The target was a bacterial DUF3293 domain-containing protein: MPGKVDHGGRASPSVDEWRRWHHETVSDTDPLFAVYEGALVTAQDPANGEWVDPSFECLARTDVAAVLTAYNPGSERRSWAQNEAANAQLRDVLQAAYTDVWQADGFSPDGTWREPGWLVWGMPVDVAVAIAADFRQIAIYYYDTHGVRSVVACSPGDASTA

The starting antibody Fv, numbered sequentially along each chain, was: VH: QVQLQQSGAELARPGASVKLSCKATGYIDTKSLAQWVKQRPGQGMEWIGAIVPENGNTRYTQKFKGKATLTADKSSSTAFMQLRSLASEDSAVYYCARRDRADKKQSKDYWGQGTTLTVSS VL: QAVVTQESALTTSPGETVTLTCRSSTGAVLKGHSANWVQEKPDHLFTGLIGGTSKRAPGVPARFSGSLIGDKAALTITGAQTEDEAIYFCALRLQSHWVFGGGTKLTVL

The predicted pose of the binder on its target:
């Protein structure tokens, strides 16, 4: 799990262990995918300020959505200011190509992790993965037209500088 | 004014199936979700799932996958829930609810009156 | 399995301010849990009051407000009326599903 979680005696991996492990490969059999699968995601509709469940919005819209963040590249903790600056750069990249970009918030159910990010309507998954990899992210959330959420790994070697 | 009219009380035997309905009178956007909730005395309320009448897309709580099937007829503004393999724990009041999205600044929720299902041997 | 907990019953008087709370077994209730508050009056009359933690539905009296207080979602009735006597349910979005609390019976004497 990224960050610290009380698992009744199960230790969270160190930042260095987590970084080394993800540098080599990431797959859907990776134990860290279970951590990402447990996270909650909401997004804010800019038209009315309402925070919504992307799963239900995809159902209503018959559309796909990608959720990306620039927080903590390489799963390395950074200052708030560094993370906000990176996230603003990500927003600018997304808005250059897509008009329907919503503020999003990702967090663990137990409150140990929170990462602001962006929801992008209609973005193909391969495009979303490529952009996230440029920001040194190891995975994204992706929603299909039935609102089914997946944690999608970025390719090995996508650790090139964003 | 939108009102949701649910079908009448149902009495069923174990192992049977039942199909409950929820008809909207008045205008409601067919892209608005039709949601279903189960209420049992002492068990609280449980969200079953939702359907978008416009396109038929569905989402279910894991517990209800295989138990409930949601469908809709957008021409009659009616949503349906079929419950299969009925057992005593399926005895409950079932509600439908819909969110009107015509006012994008504020959404209004409408609830049906509930349908009582009794499963008896 | 996540559990959402509400007070089972509260009593207030006309004109008083009362606050109902909604707690999650998974930890603090955050804005992303999108708390919804629904009022049930006799004869199974359900009215959605609050969505998205704090957004009052159209036509809902201004005395109803939603917020986060500490680790909980909260519904505050400022200047309770006798017609506010009802059961109040909260629902939180947890793991892409809604989880309801057990409901709070509010008595207005």
């Amino acid at each position: 799990m990224p960050g610290k979680v009380d698992h009744g005696g199960r230790a969270s991996p160190s930042v260095d262990e987590w970084r080394r492990w993800h540098h080599e490969t990431v797959s859907d059999t990776d134990p860290l995918f279970a951590v990402y699968e447990g996270a909650l995601v909401t997004a804010q509709d800019p038209a009315n300020g309402e925070w919504v469940d992307p799963s239900f919005e995809c159902l209503a819209r018959t559309d796909v959505a990608a959720v990306l963040t620039a927080y903590n590249p390489g799963s390395e903790r950074r200052s708030w200011a560094q993370n906000e600056a990176a996230n603003a750069q990500l927003r600018d990249v997304l808005q250059a190509a897509y008009t329907d970009v919503w503020q999003a918030d990702g967090f663990s159910p137990d409150g140990t992790w929170r990462e602001p990010g962006w929801l992008v309507w209609g973005m193909p998954v391969d495009v979303a993965v490529a952009i996230a990899a440029d920001f040194r992210q190891i995975a994204i959330y992706y929603y299909d037209t039935h609102g089914v959420r997946s944690v999608v790994a970025c390719s090995p070697g996508d650790a090139s500088t964003a | 004014q939108v009102q949701l009219q649910q079908s009448g009380a149902e009495l069923a035997r174990p192992g049977a199936s039942v199909k409950l309905s929820c008809k909207a009178t008045g205008y409601i956007d067919t892209k608005s979700l039709a949601q279903w909730v189960k209420q049992r005395p002492g068990q609280g309320m449980e969200w079953i799932g939702a359907i978008v009448p416009e396109n038929g897309n569905t989402r279910y709580t894991q517990k209800f996958k295989g138990k409930a099937t949601l469908t809709a007829d957008k021409s009659s503004s009616t949503a349906f829930m079929q419950l299969r393999s009925l057992a005593s724990e399926d005895s409950a009041v079932y509600y439908c609810a819909r969110r009107d999205r015509a006012d994008k600044k504020q959404s209004k929720d409408y609830w049906g009156q509930g349908t009582t299902l009794t499963v008896s041997s | 399995q996540a559990v959402v907990t509400q007070e089972s019953a509260l009593t207030t008087s006309p004109g008083e301010t009362v606050t109902l709370t909604c707690r999650s077994s998974t930890g603090a209730v955050l804005k992303g849990h999108s708390a919804n508050w629904v009022q049930e009056k006799p004869d199974h009359l359900f009215t959605g009051l609050i969505g998205g933690t704090s957004k009052r539905a159209p036509g809902v009296p201004a005395r109803f407000s939603g917020s986060l207080i500490g680790d909980k979602a909260a519904l505050t009735i400022t200047g309770a009326q006798t017609e506010d006597e009802a059961i109040y349910f909260c629902a939180l979005r947890l793991q892409s599903h809604w989880v309801f609390g057990g409901g709070t019976k509010l008595t207005v004497l």

All structures and binding effects described here were computed predictions, not measurements.

With heavy-chain p.Arg59Met and light-chain p.Gly32Asn, predicted association with the target deteriorated. Heavy-chain Arg59, in CDR-H2, had rested against target Leu59, while light-chain Gly32, in CDR-L1, had grazed target Thr42 and Phe107. The variant could not be placed reliably, and the cost of losing a charge could not be separated from that of enlarging a glycine. The starting design remained the current lead.

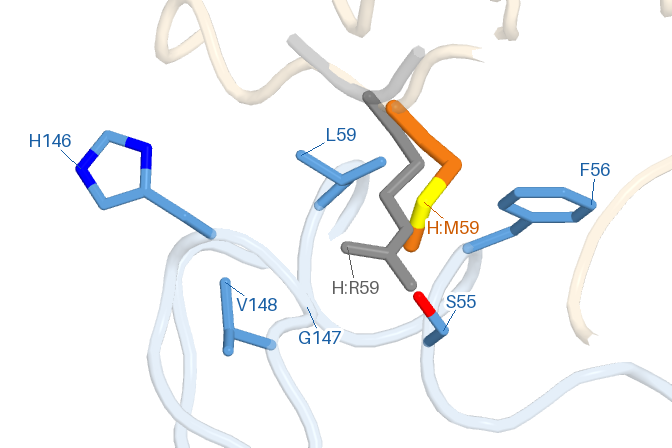
Heavy-chain p.Arg59Met is overlaid on the earlier pose, with the old side chain gray, the new one orange, and target residues including Ser55, Leu59 and His146 blue. Dashes in these pictures mark polar contacts in a single prediction; the text goes by what most predictions agree on, which may be fewer bonds.

Put simply, light-chain p.Ser96Gly and p.His97Tyr made the modeled binder stick more tightly. In CDR-L3, Ser96 had only brushed target Asp53, Ser55 and Phe56, whereas Gly96 hydrogen-bonded to that aspartate through its backbone, perhaps helped by glycine's flexibility. Light-chain Tyr97 just reached target Phe56, where histidine had made no lasting contact. The pair entered the current lead.

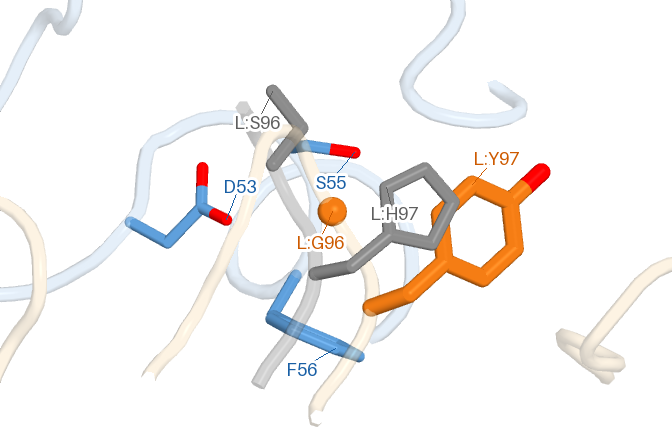
Light-chain p.Ser96Gly and p.His97Tyr are shown with target Asp53, Ser55 and Phe56.

What was modeled next was heavy-chain p.Arg59Pro, and it appeared to impair binding severely. In the current lead, the arginine lay against target Leu59 and hydrogen-bonded to target Ser55 and the His146 backbone. Proline cannot donate such bonds and restricts the backbone, which may explain why no dependable binding arrangement emerged.

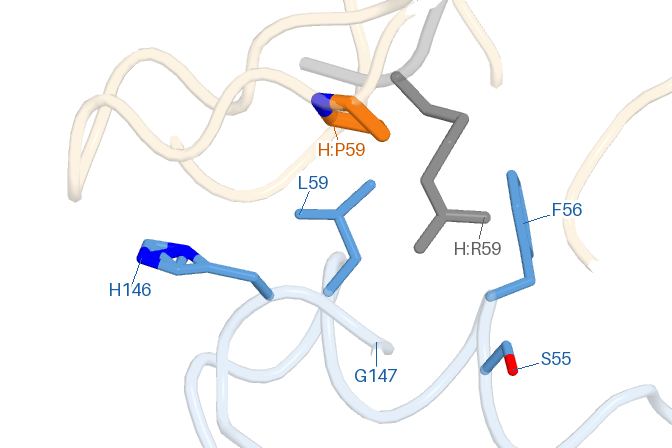
Heavy-chain p.Arg59Pro is shown with target Ser55, Leu59 and His146.

According to the prediction, heavy-chain p.Thr58Ser and light-chain p.Tyr97Ser made the binder far worse at holding the target. The CDR-H2 threonine had only skimmed target Leu59, and the tyrosine target Phe56. Such faint contacts did not explain why these smaller side chains left the complex poorly defined.

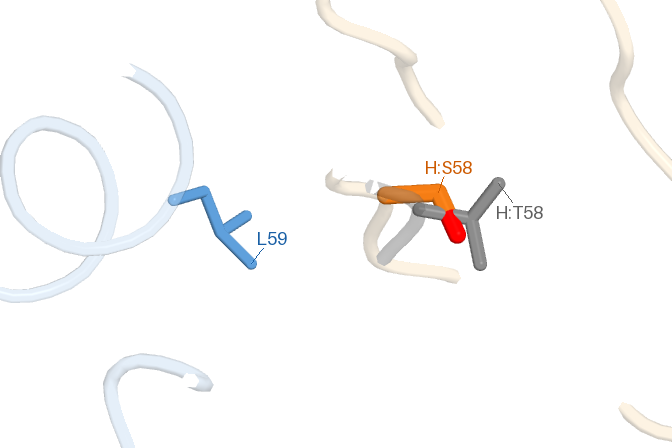
Heavy-chain p.Thr58Ser is overlaid on the earlier pose beside target Leu59.

With heavy-chain p.Lys104Ala and light-chain p.Lys31Glu and p.Gly32Glu, computed association deteriorated sharply, leaving no credible placement. Light-chain Lys31 had leaned on target Trp51 and Phe107 and formed a salt bridge with target Asp105, despite lying near the target's positive Arg114. Glutamate would plausibly repel that aspartate. The other mutations, at lightly contacting CDR-H3 and CDR-L1 sites, could also have contributed.

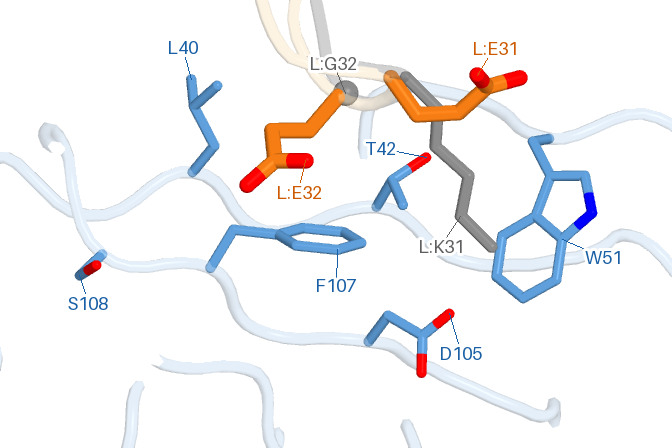
Light-chain p.Lys31Glu and p.Gly32Glu are overlaid on the earlier pose near target Trp51, Asp105 and Phe107.

Put simply, heavy-chain p.Val52Ile and p.Arg59Tyr were predicted to make the binder stick much less tightly. Val52 of CDR-H2 had fitted against target Leu59 and Ala60. Isoleucine may have crowded that spot, and tyrosine may have failed to reproduce the arginine's bonds to target Ser55 and His146, but the structure was too uncertain to tell.

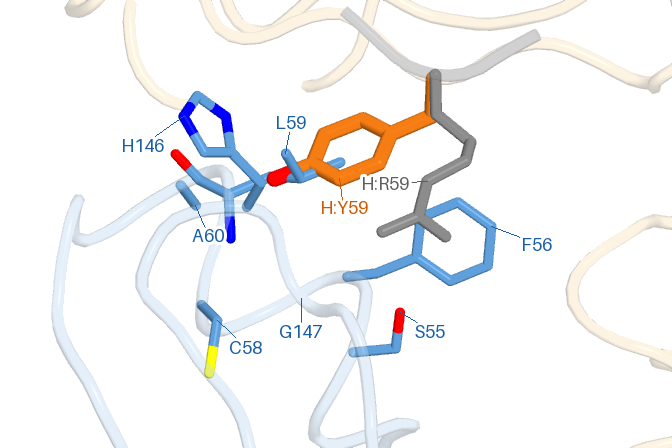
Heavy-chain p.Arg59Tyr is overlaid on the earlier pose near target Ser55, Leu59 and His146.

The next model combined heavy-chain p.Lys108Phe with light-chain p.Ser34Asn and p.Gln95Asn, and predicted binding was greatly impaired, with no settled orientation. Neither the CDR-H3 lysine nor the CDR-L1 serine had touched the target consistently, while Gln95 of CDR-L3 had hydrogen-bonded to the backbone of target Gly38. Shortening that side chain could not be separated from indirect effects on loop shape.

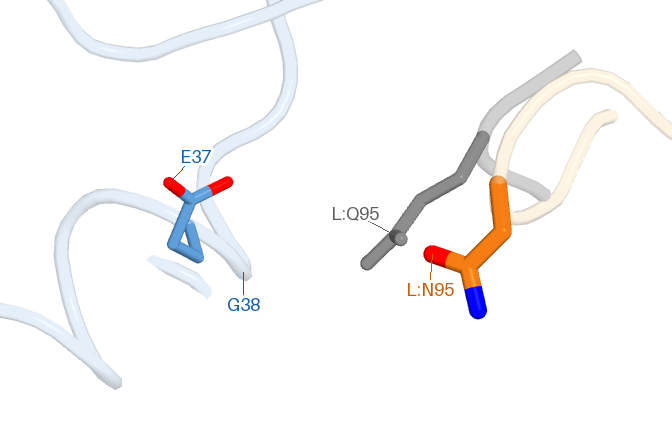
Light-chain p.Gln95Asn is overlaid on the earlier pose near target Glu37 and Gly38.

According to the prediction, light-chain p.Leu30Val made the binder better at holding the target. Valine kept leucine's contact with target Phe107, and its smaller size may have let CDR-L1 settle closer. Light-chain Thr26 and Ala28 gained hydrogen bonds to the backbones of target Pro109 and Asp110, respectively, and light-chain Gln95 came to rest on target Arg149. This variant became the current lead.

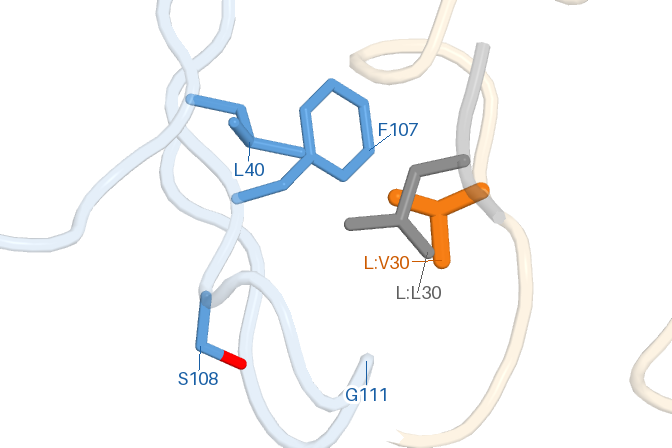
Light-chain p.Leu30Val is shown with target Leu40, Phe107 and Gly111.

With light-chain p.Tyr97Leu, modeled association deteriorated greatly. Both residues merely grazed target Phe56, so direct contact did not explain the drop. Light-chain Arg93 gained packing against target Val52 but lost its bond to target Val41, while light-chain Thr26 lost its bond to target Pro109. The tyrosine, which was retained, may have supported the loops indirectly.

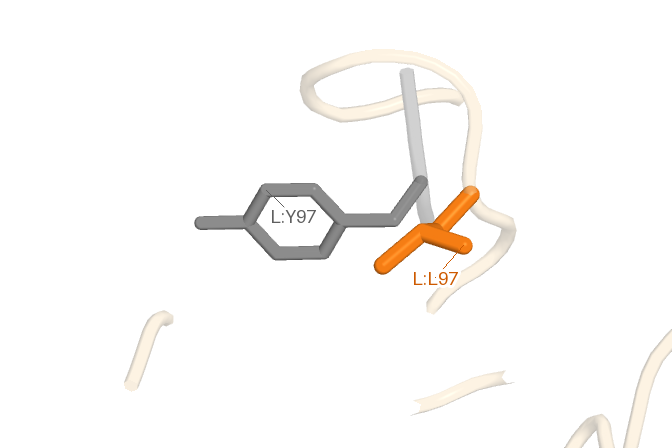
Light-chain p.Tyr97Leu is shown with no target residue near enough to draw.

Put simply, light-chain p.Gln95Ile and p.Gly96Ser made the modeled binder stick far less tightly, without a trustworthy fit. The glutamine had both packed against and hydrogen-bonded to target Arg149, and isoleucine's side chain could not supply that bond. Restoring serine beside target Asp53 may also have constrained CDR-L3.

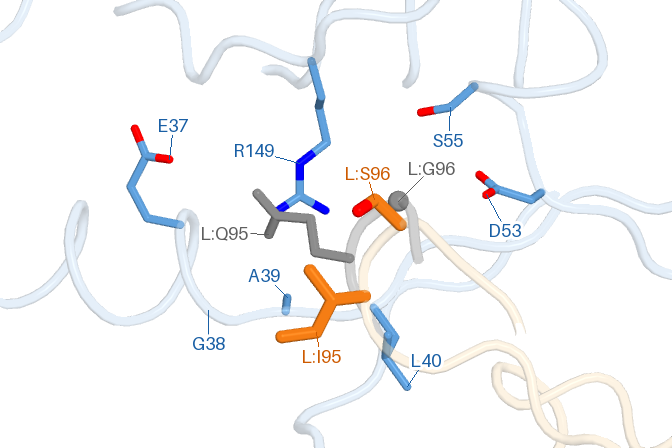
Light-chain p.Gln95Ile and p.Gly96Ser are shown with target Asp53, Ser55 and Arg149.

What was modeled here was heavy-chain p.Asp103Lys and p.Lys104Arg with light-chain p.Leu94Tyr, and the combination appeared to enhance binding. In CDR-H3, Lys103 brushed target Ala47 as well as Asn48, while Arg104, like the lysine it replaced, had no stable partner. The tyrosine kept leucine's faint contacts with target Leu40 and Asp53. These contacts did not explain the gain, although added positive charge may have suited the target's acidic residues. All three mutations joined the current lead.

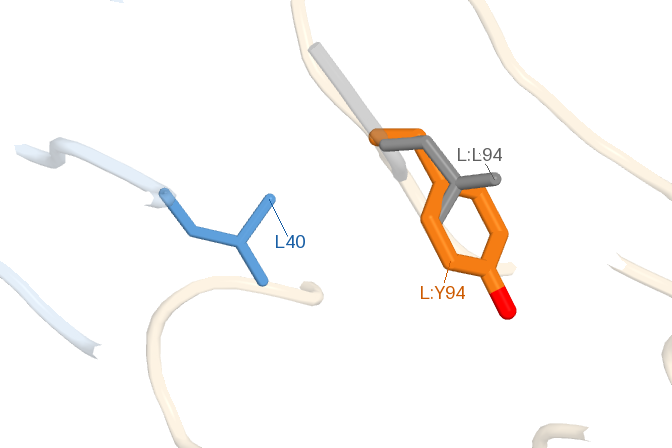
Light-chain p.Leu94Tyr is shown beside target Leu40.

According to the prediction, heavy-chain p.Arg99Met and light-chain p.Gly32Ile made the binder much worse at holding the target. Isoleucine pressed against target Leu40, Val41, Thr42 and Phe107, where glycine had made little contact, but light-chain Val30 lost its hold on that phenylalanine. In CDR-H3, methionine gave up the salt bridge to target Glu50, and heavy-chain Ser107 lost its bond to the same residue. The new packing apparently could not compensate.

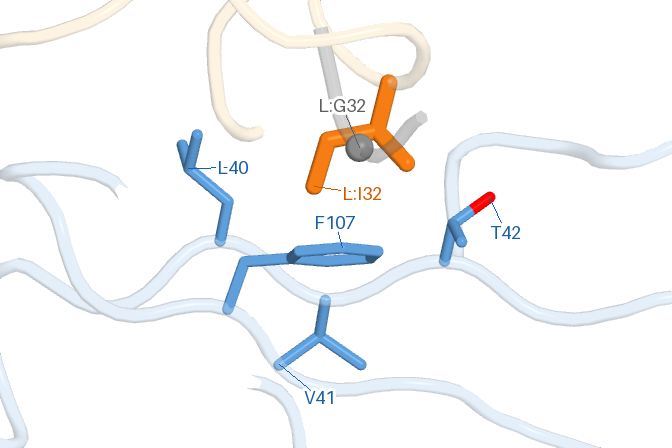
Light-chain p.Gly32Ile is shown with target Leu40, Val41, Thr42 and Phe107.

With heavy-chain p.Arg99Tyr, predicted association seemed to hold. A hydrogen bond replaced the salt bridge to target Glu50, suggesting that a polar partner could suffice here without a charge. The current lead kept its arginine.

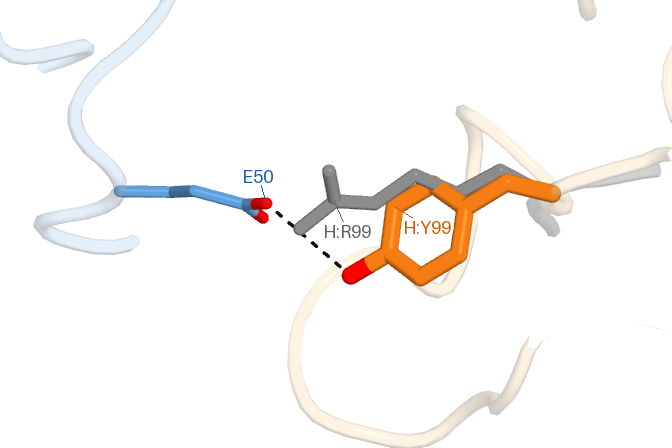
Heavy-chain p.Arg99Tyr is shown beside target Glu50.

Put simply, heavy-chain p.Ala102Gln with light-chain p.Gly27Arg and p.His33Ile made the modeled binder stick less tightly. The CDR-H3 glutamine turned a faint contact with target Asn48 into a backbone hydrogen bond, and isoleucine preserved histidine's packing against target Leu40. In CDR-L1, Arg27 reached target Gly38, Leu40 and Pro109, where glycine had only skimmed target Asp110. However, light-chain Ala28 switched backbone partners, and heavy-chain Arg59 lost contacts with target Phe56 and Gly147, hinting at an unfavorable shift.

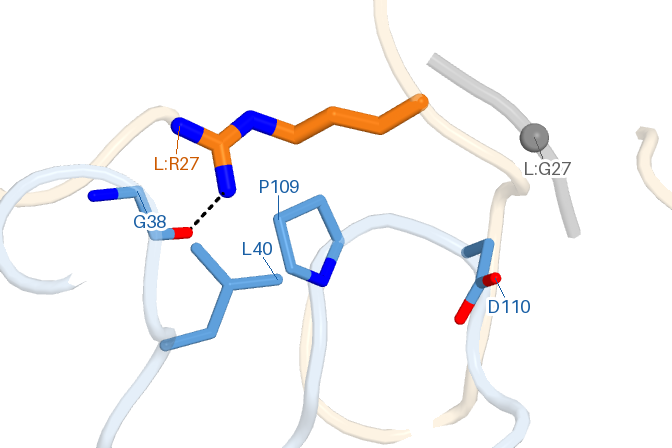
Light-chain p.Gly27Arg is shown with target Gly38, Leu40, Pro109 and Asp110.

Modeled together, heavy-chain p.Ala102Lys and light-chain p.Gln95Asn appeared to enhance binding. The lysine's backbone bonded to target Asn48, which alanine had only grazed, and heavy-chain Arg101 gained a salt bridge to target Glu50. Asparagine kept glutamine's packing against target Arg149 without the hydrogen bond, so a mutation from an earlier losing combination was tolerated in this setting. Both passed into the current lead.

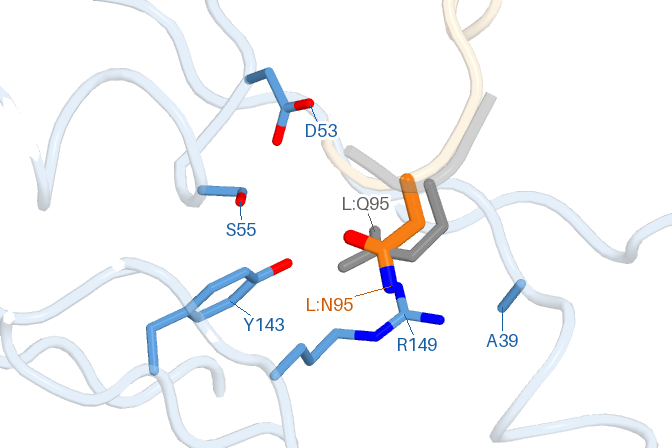
Light-chain p.Gln95Asn is shown with target Asp53, Tyr143 and Arg149.

According to the prediction, heavy-chain p.Asn55Asp and p.Lys103Asp with light-chain p.Tyr94Val made the binder far worse at holding the target, with no convincing placement. Asn55 of CDR-H2 had hydrogen-bonded to target Thr62 and the Leu59 backbone, and aspartate lacks its amide donor. The other two sites had made only glancing contacts, though the charge reversal or lost ring could also have mattered.

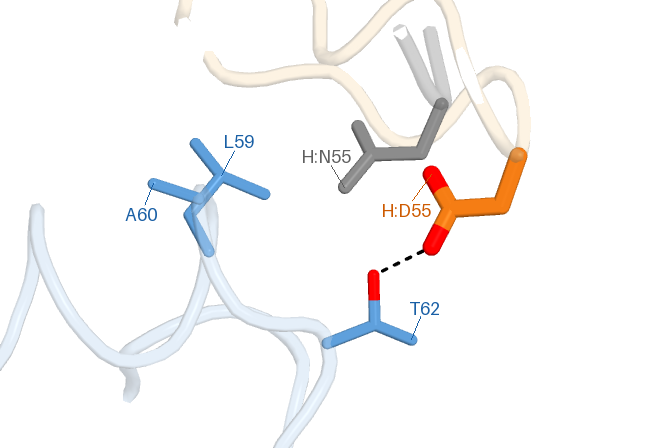
Heavy-chain p.Asn55Asp is shown with target Leu59, Ala60 and Thr62.

With heavy-chain p.Val52Thr and light-chain p.Gly96Arg, computed association deteriorated steeply. Threonine stayed against target Ala60 but exchanged packing on target Leu59 for a bond to its backbone, which heavy-chain Asn55 and Asn57 both ceased to bond. Arginine lost glycine's backbone bond to target Asp53 and only brushed the nearby surface. New contacts elsewhere in CDR-H2 apparently did not offset these losses.

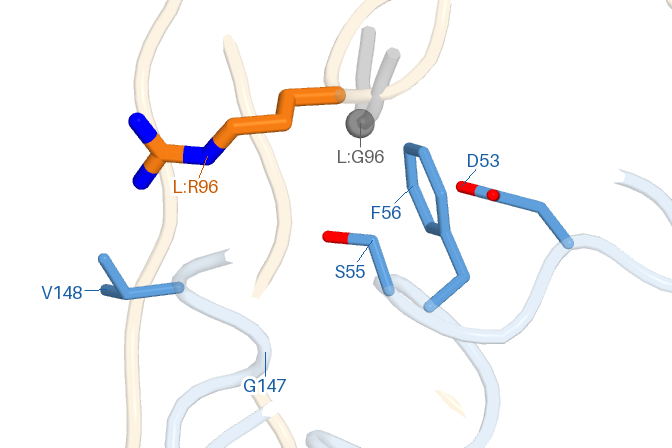
Light-chain p.Gly96Arg is shown with target Asp53, Ser55 and Phe56.

The best design carried heavy-chain p.Ala102Lys, p.Asp103Lys and p.Lys104Arg, and light-chain p.Leu30Val, p.Leu94Tyr, p.Gln95Asn, p.Ser96Gly and p.His97Tyr. It was predicted to bind far better than the start, with a confidently modeled interface.

Its sequence was: VH: QVQLQQSGAELARPGASVKLSCKATGYIDTKSLAQWVKQRPGQGMEWIGAIVPENGNTRYTQKFKGKATLTADKSSSTAFMQLRSLASEDSAVYYCARRDRKKRKQSKDYWGQGTTLTVSS VL: QAVVTQESALTTSPGETVTLTCRSSTGAVVKGHSANWVQEKPDHLFTGLIGGTSKRAPGVPARFSGSLIGDKAALTITGAQTEDEAIYFCALRYNGYWVFGGGTKLTVL

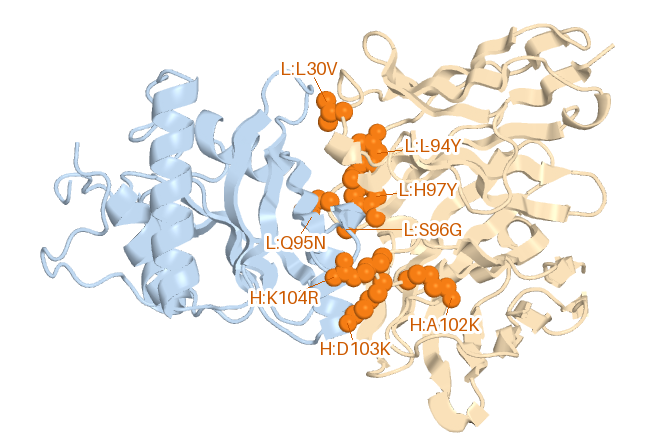
The final complex is shown with the target pale blue, the binder pale orange and the mutated side chains as orange spheres.

Overall, the predictions favored hydrophobic cover for the target helix bearing Phe56, Leu59 and Ala60, supplied by heavy-chain Leu33, Trp47 and Val52 and light-chain Trp98. Beside it, they favored hydrogen-bond donors at heavy-chain Asn55, Asn57 and Arg59. Acidic target residues were met by positive side chains: heavy-chain Arg101 for target Asp45, Glu50 and Glu57, light-chain Arg93 for target Asp53, and light-chain Lys31 for target Asp105. Heavy-chain position 99 accepted either arginine or tyrosine as a partner for target Glu50. In the light chain, the models preferred compact Val30 against target Phe107, flexible Gly96, and tyrosine over leucine at position 97.

The predictions argued against proline at heavy-chain position 59. Less certainly, because the mutations came in combinations, they also disfavored replacing heavy-chain Val52 or Arg59 with the other residues tried, enlarging light-chain Gly32 or Gly96, and adding acidic residues to the binding loops. Extra contacts were generally a poor trade when they came at the expense of established hydrogen bonds and packing.